How can a small helical protein grip a surface where positive and negative side chains lie beside small nonpolar ones? Charged groups give up water on binding and need suitable partners in return, while nonpolar groups need a close fit. The target here is YhcF, a GntR-family DNA-binding transcriptional regulator from Brevibacterium.

Target sequence: MGEYDHLRLIDGAGAAMPPYEQIRRGIIDAVATGELLAGDRLPAIRAHATDQGLAVNTVARAYRELEEAGIVTTRRGAGTRISEGIDPADLPTASGLDPAVETYAAEVVATARERGLPLDQLVVAVRDAVAG

Starting minibinder: SFVEEIFEEFARELRGAKSLEKLRRDIAMDTRIARRILEREGIEGIEEIMREFARLAEEILRELEEALASQ

All structures and binding outcomes here come from computation, not measurement. Each round mutates the reference, the best binder so far.

Q: Round 1 combines Glu9→Ala, Glu13→Gln and Ile37→Lys. In binder helix 1, Glu9 forms a salt bridge with target Arg46 and Glu13 with target Arg41, and both touch Ala44. In helix 2, Ile37 rests on target Ala47, Thr50 and Asp51. What happens?

A: The combination is predicted to weaken binding greatly, and no reliable bound arrangement emerges. Removing two salt bridges while putting charge into a packed site is plausibly costly, but no single mutation can be blamed.

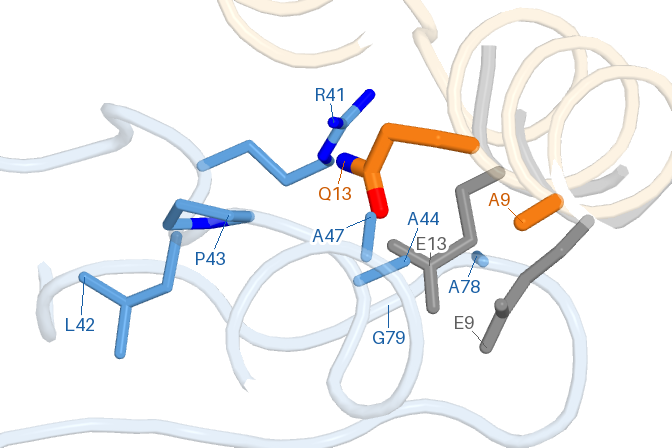
Glu13→Gln and Glu9→Ala are overlaid on the earlier pose near target Arg41 and Ala44, with old side chains gray, new ones orange and target residues blue. Dashes in these pictures mark polar contacts in a single prediction; the text counts only contacts that most of the models share.

Q: In round 2, Asp30→Gln changes a helix 2 residue that forms a salt bridge with target Arg41. How does an amide compare?

A: It is computed to be highly unfavorable. The binder finds no dependable placement, suggesting that Arg41 needs the charge or short reach of aspartate here.

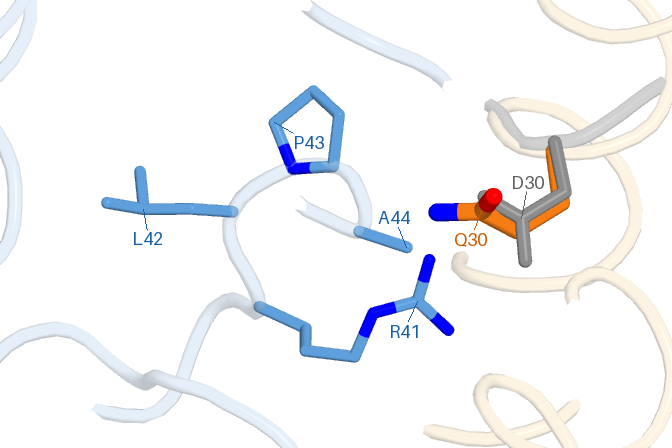
Asp30→Gln is overlaid on the earlier pose near target Arg41 and Pro43.

Q: Lys22, in helix 2, pairs with the charge of target Glu84. What does Lys22→Gln do in round 3?

A: It is predicted to improve binding and joins the reference. Gln22 hydrogen-bonds to the backbone of target Gly39 and lies against Arg81, contacts that may outweigh the lost salt bridge in this design.

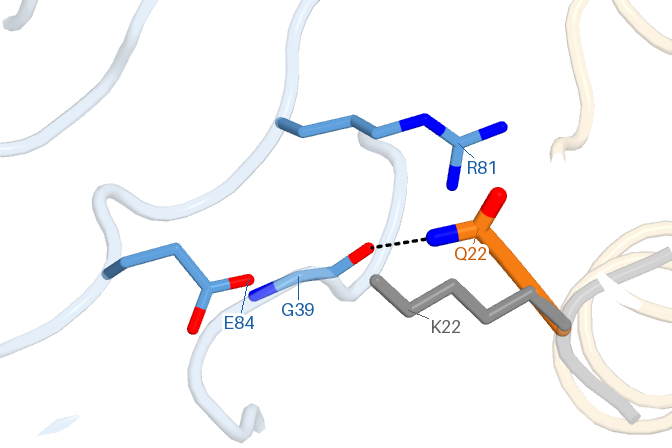
Lys22→Gln is shown with target Gly39, Arg81 and Glu84.

Q: Round 4 makes Arg25→Met in helix 2, where the arginine forms a salt bridge with target Asp40. What follows?

A: The mutation is predicted to diminish binding sharply, leaving no trustworthy complex. Methionine is long but uncharged, so the missing ion pair is the likely cause.

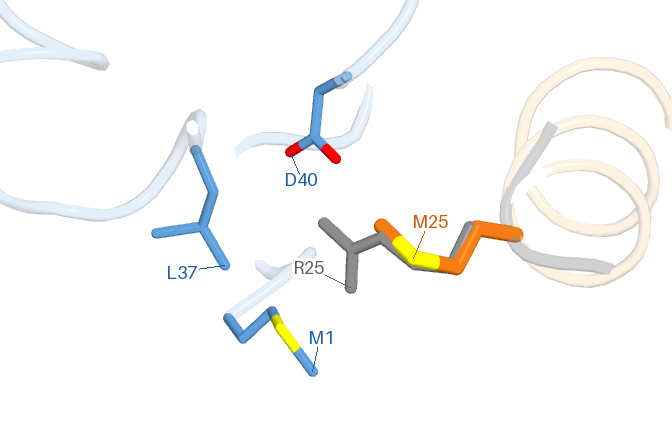
Arg25→Met is overlaid on the earlier pose near target Leu37 and Asp40.

Q: Round 5 brings Arg15→Tyr, Asp26→Gln and Asp30→Asn. Arg15, in helix 1, has no lasting target partner, while Asp26 and Asp30 in helix 2 pair with target Arg81 and Arg41, respectively. How does the trio fare?

A: It is predicted to impair binding severely, and the binder's position becomes uncertain. Neutralizing acids that face arginines fits round 2, though the individual effects cannot be separated.

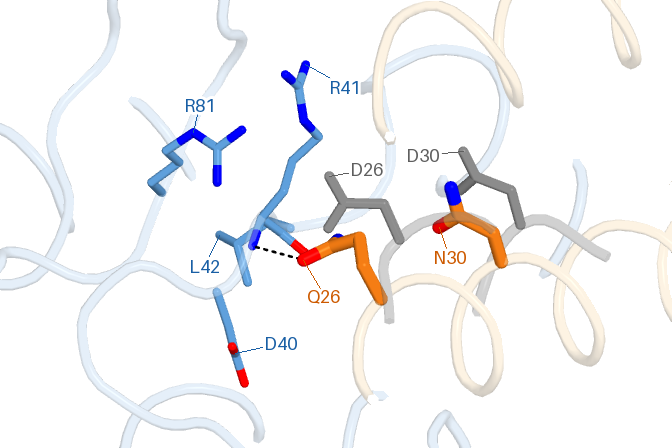
Asp26→Gln and Asp30→Asn appear with target Arg41 and Arg81.

Q: What about Arg15→Lys in round 6, at that same helix 1 position without a regular target contact?

A: Predicted binding is essentially unchanged, and the reference stays. Lys15 also has no partner, which probably explains the tolerance. Binder Ile6 picks up contacts with target Ala47 and Thr50, to no evident benefit.

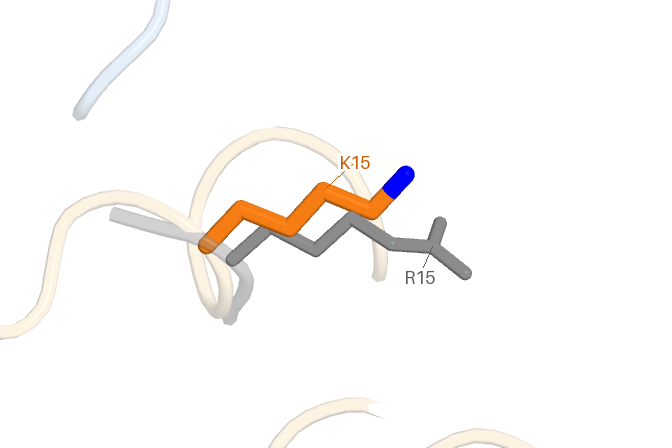
Arg15→Lys is shown with no target residue near enough to draw.

Q: Round 7 tries Ile37→Leu where helix 2 meets target Ala47, Thr50 and Asp51. What does an isomer do?

A: It is predicted to weaken binding greatly, with no convincing bound structure. Leucine branches farther from the backbone, so this patch may select for shape as well as hydrophobicity.

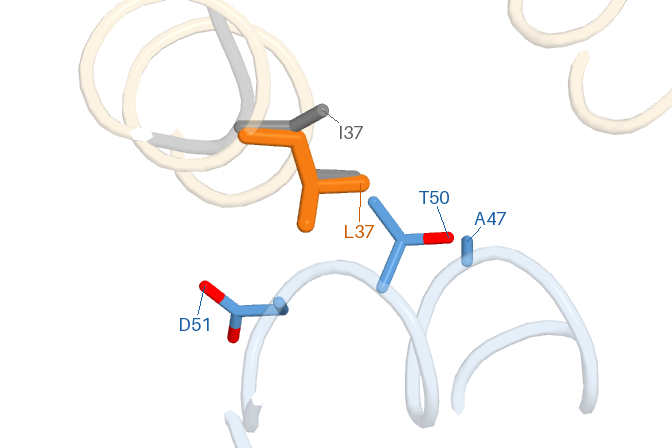
Ile37→Leu is overlaid on the earlier pose near target Ala47, Thr50 and Asp51.

Q: Phe10, in helix 1, sits against target Ala47. How does Phe10→Met fare in round 8?

A: The change is computed to be favorable and is carried forward. Met10 only grazes Ala47, but binder Ile6 now meets target Ala47 and Thr50, and binder Glu13 reaches target Ala78. A slimmer, flexible side chain may let the helix settle, although the same Ile6 contacts bring no gain in round 6.

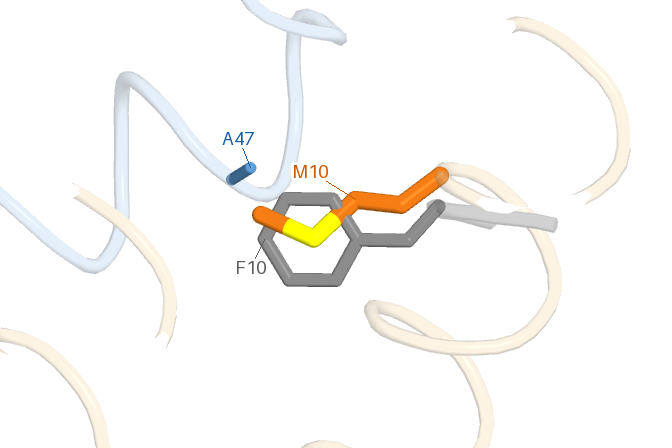
Phe10→Met is shown beside target Ala47.

Q: Met29, in helix 2, lies across target Arg41, Leu42 and Pro43. What comes of Met29→Phe in round 9?

A: The ring is predicted to impair binding severely, and no well-defined complex results. Methionine can presumably bend to follow this target loop in a way that rigid phenylalanine cannot.

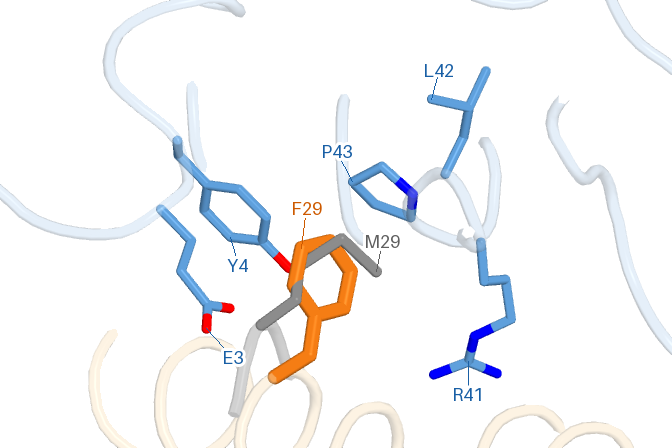
Met29→Phe appears with target Arg41, Leu42 and Pro43.

Q: Round 10 makes Glu9→Gln in helix 1, where the glutamate currently leans on target Ala44. Which way does it go?

A: It is predicted to diminish binding and is dropped. Gln9 hardly reaches Ala44, while binder Gln22 gains a hydrogen bond to target Arg81. Attraction to nearby target Arg46 may matter even without a persistent salt bridge.

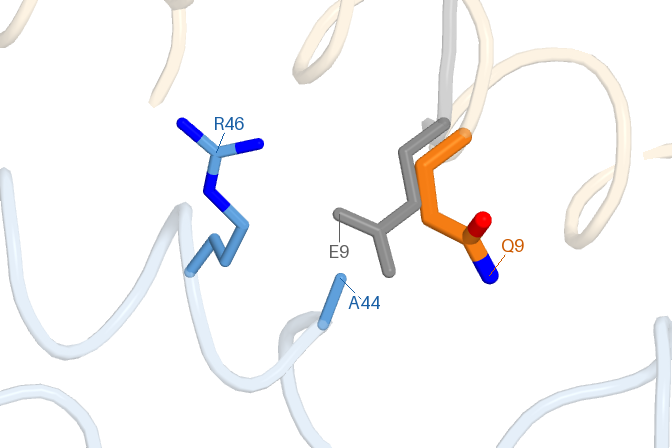
Glu9→Gln is shown with target Ala44 and Arg46.

Q: Round 11 repeats Ile37→Leu, now with Met10 in the binder. Ile37 still contacts target Ala47, Thr50 and Asp51. What is the result in this setting?

A: Again it is computed to be highly unfavorable. Leu37 keeps Thr50 and Asp51 but loses Ala47, supporting the argument from shape. New contacts from binder Gln22 to target Arg81 and binder Arg40 to target Asp51 do not compensate.

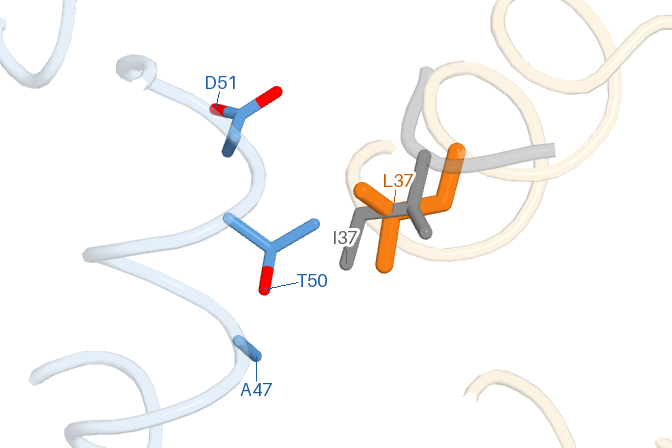
Ile37→Leu appears beside target Ala47, Thr50 and Asp51.

Q: Round 12 combines Glu9→Arg, Glu13→Lys and Arg36→Ala. Glu9 touches target Ala44, Glu13 pairs with target Arg41, and Arg36 in helix 2 touches target Tyr4 and pairs with Asp51. What happens?

A: Together they are predicted to weaken binding drastically, with no credible docking. Positive charges near target arginines and the loss of salt bridges could each contribute.

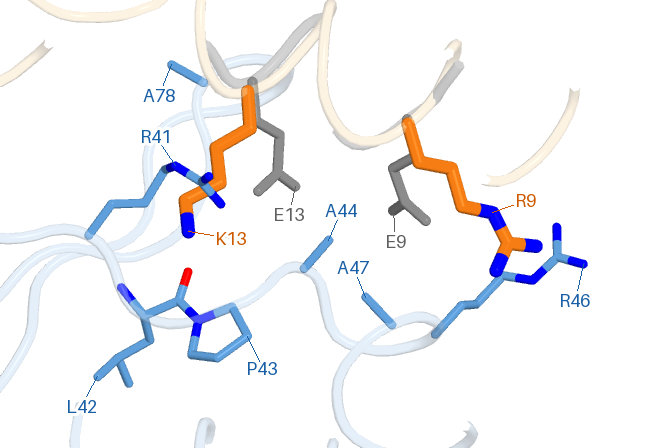
Glu13→Lys and Glu9→Arg are overlaid on the earlier pose near target Arg41, Ala44 and Arg46.

Q: Round 13 brings Phe2→Lys, Leu14→Met and Arg32→Gln. In helix 1, Phe2 brushes target Thr50 and Leu14 brushes target Arg41. In helix 2, Arg32 forms a salt bridge with target Glu3. What is the net effect?

A: The set is predicted to boost binding and becomes the reference. Lys2 settles against Thr50, Met14 stays at the fringe of Arg41, and Gln32 has no regular partner. The closer Thr50 contact may help, but no mutation is tested alone.

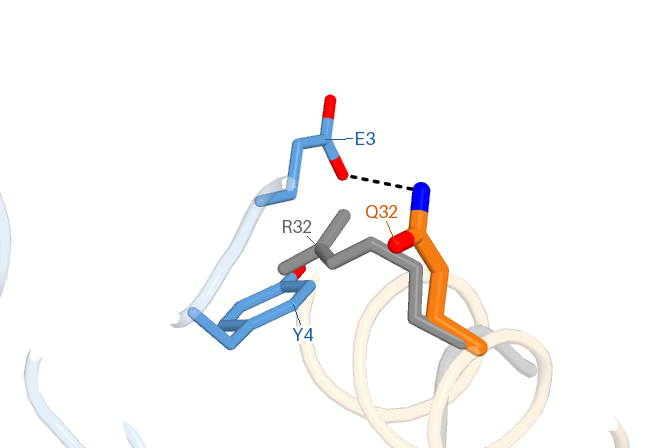
Arg32→Gln is shown with target Glu3 and Tyr4.

Q: Glu5, in helix 1, forms a salt bridge with target Arg46. What does Glu5→Tyr do in round 14?

A: It is computed to be about neutral, so Glu5 stays. Tyr5 lies against Arg46, and ring packing perhaps makes up for the ion pair.

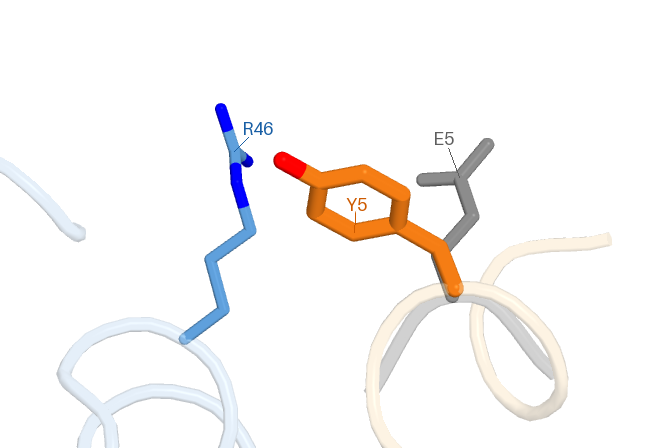
Glu5→Tyr appears beside target Arg46.

Q: Lys18, in a binder loop, sits near the like charge of target Arg75. What follows from Lys18→Ala in round 15?

A: Predicted binding holds level, and Lys18 remains. Ala18 makes no lasting contact. Any repulsion it removes is probably weak, perhaps screened by water.

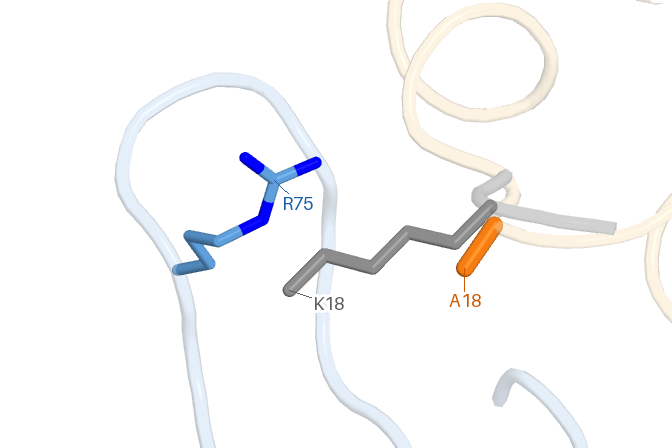
Lys18→Ala is shown near target Arg75.

Q: In the same loop, Ala17 lightly contacts target Arg81. How does Ala17→Asp fare in round 16?

A: It is predicted to diminish binding sharply, leaving the complex ill-defined. The contacts do not explain this, since an acid might be expected to suit arginine. Crowding or a changed loop shape is possible.

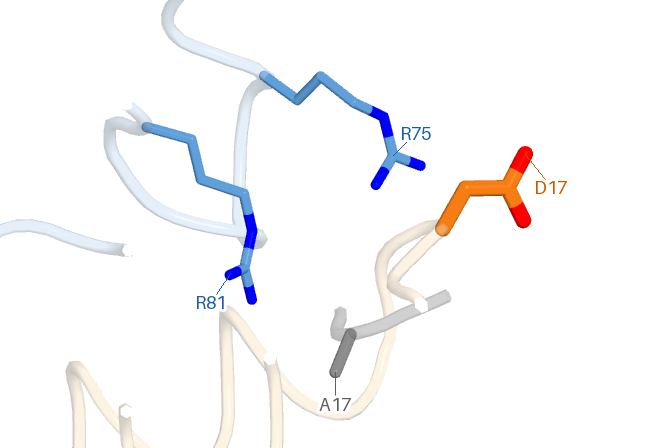
Ala17→Asp is overlaid on the earlier pose near target Arg75 and Arg81.

Q: Gln22 in helix 2 now only skims target Gly39, Arg81 and Glu84. What does the reversal Gln22→Lys do in round 17?

A: It is predicted to leave binding much the same, so Gln22 stays. Lys22 hydrogen-bonds to the backbone of target Ala38, touches Gly39 and pairs with Asp40. Glutamine's advantage in round 3 therefore seems to depend on its surroundings.

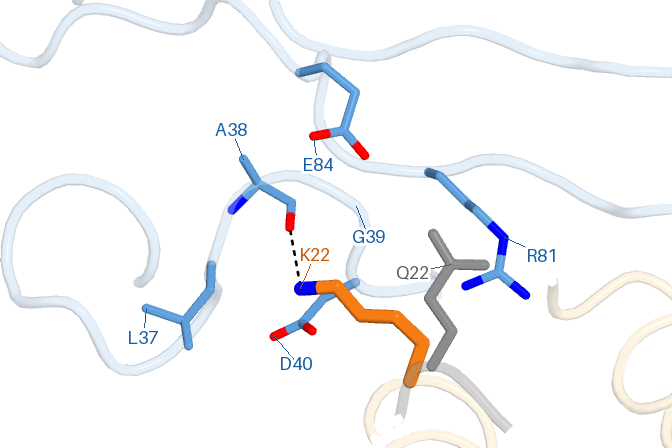
Gln22→Lys appears with target Ala38, Gly39 and Asp40.

The best design is the reference from round 13. It carries Phe2→Lys, Phe10→Met, Leu14→Met, Lys22→Gln and Arg32→Gln, which together are predicted to strengthen binding greatly over the start, with a confidently modelled interface.

Final sequence: SKVEEIFEEMAREMRGAKSLEQLRRDIAMDTQIARRILEREGIEGIEEIMREFARLAEEILRELEEALASQ

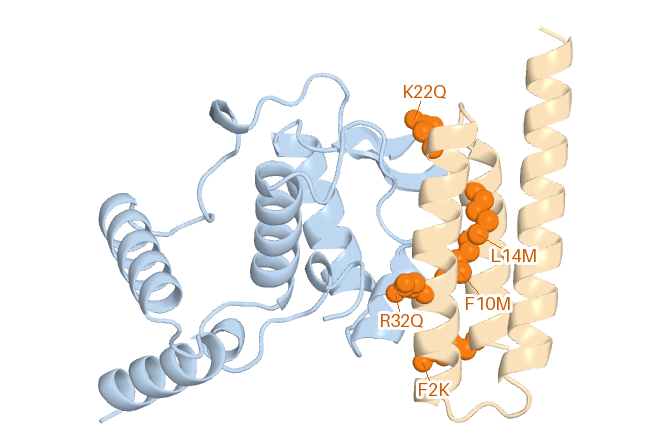
The whole final complex shows the target in pale blue and the binder in pale orange, with side chains that differ from the start as orange spheres.

The predictions favor a binder that matches this target's charges locally. Binder Glu13, Asp26 and Asp30 gather around target Arg41, with Asp26 also reaching target Arg81, while binder Glu5 and Glu9 face target Arg46. Binder Arg25 and Arg36 pair with target Asp40 and Asp51. Single mutations support keeping Glu9, Arg25 and Asp30, whereas the case for Glu13, Asp26 and Arg36 rests on contacts and combined changes.

For packing, the predictions favor flexible Met29 and nonpolar Ile33 over target Pro43, beta-branched Ile37 and Ile6 against target Ala47 and Thr50, and methionine over phenylalanine at binder position 10. Binder positions 5, 15, 18 and 22 allow some variation. They argue against neutralizing or reversing the central charges, and against phenylalanine at 29, leucine at 37 or aspartate at 17.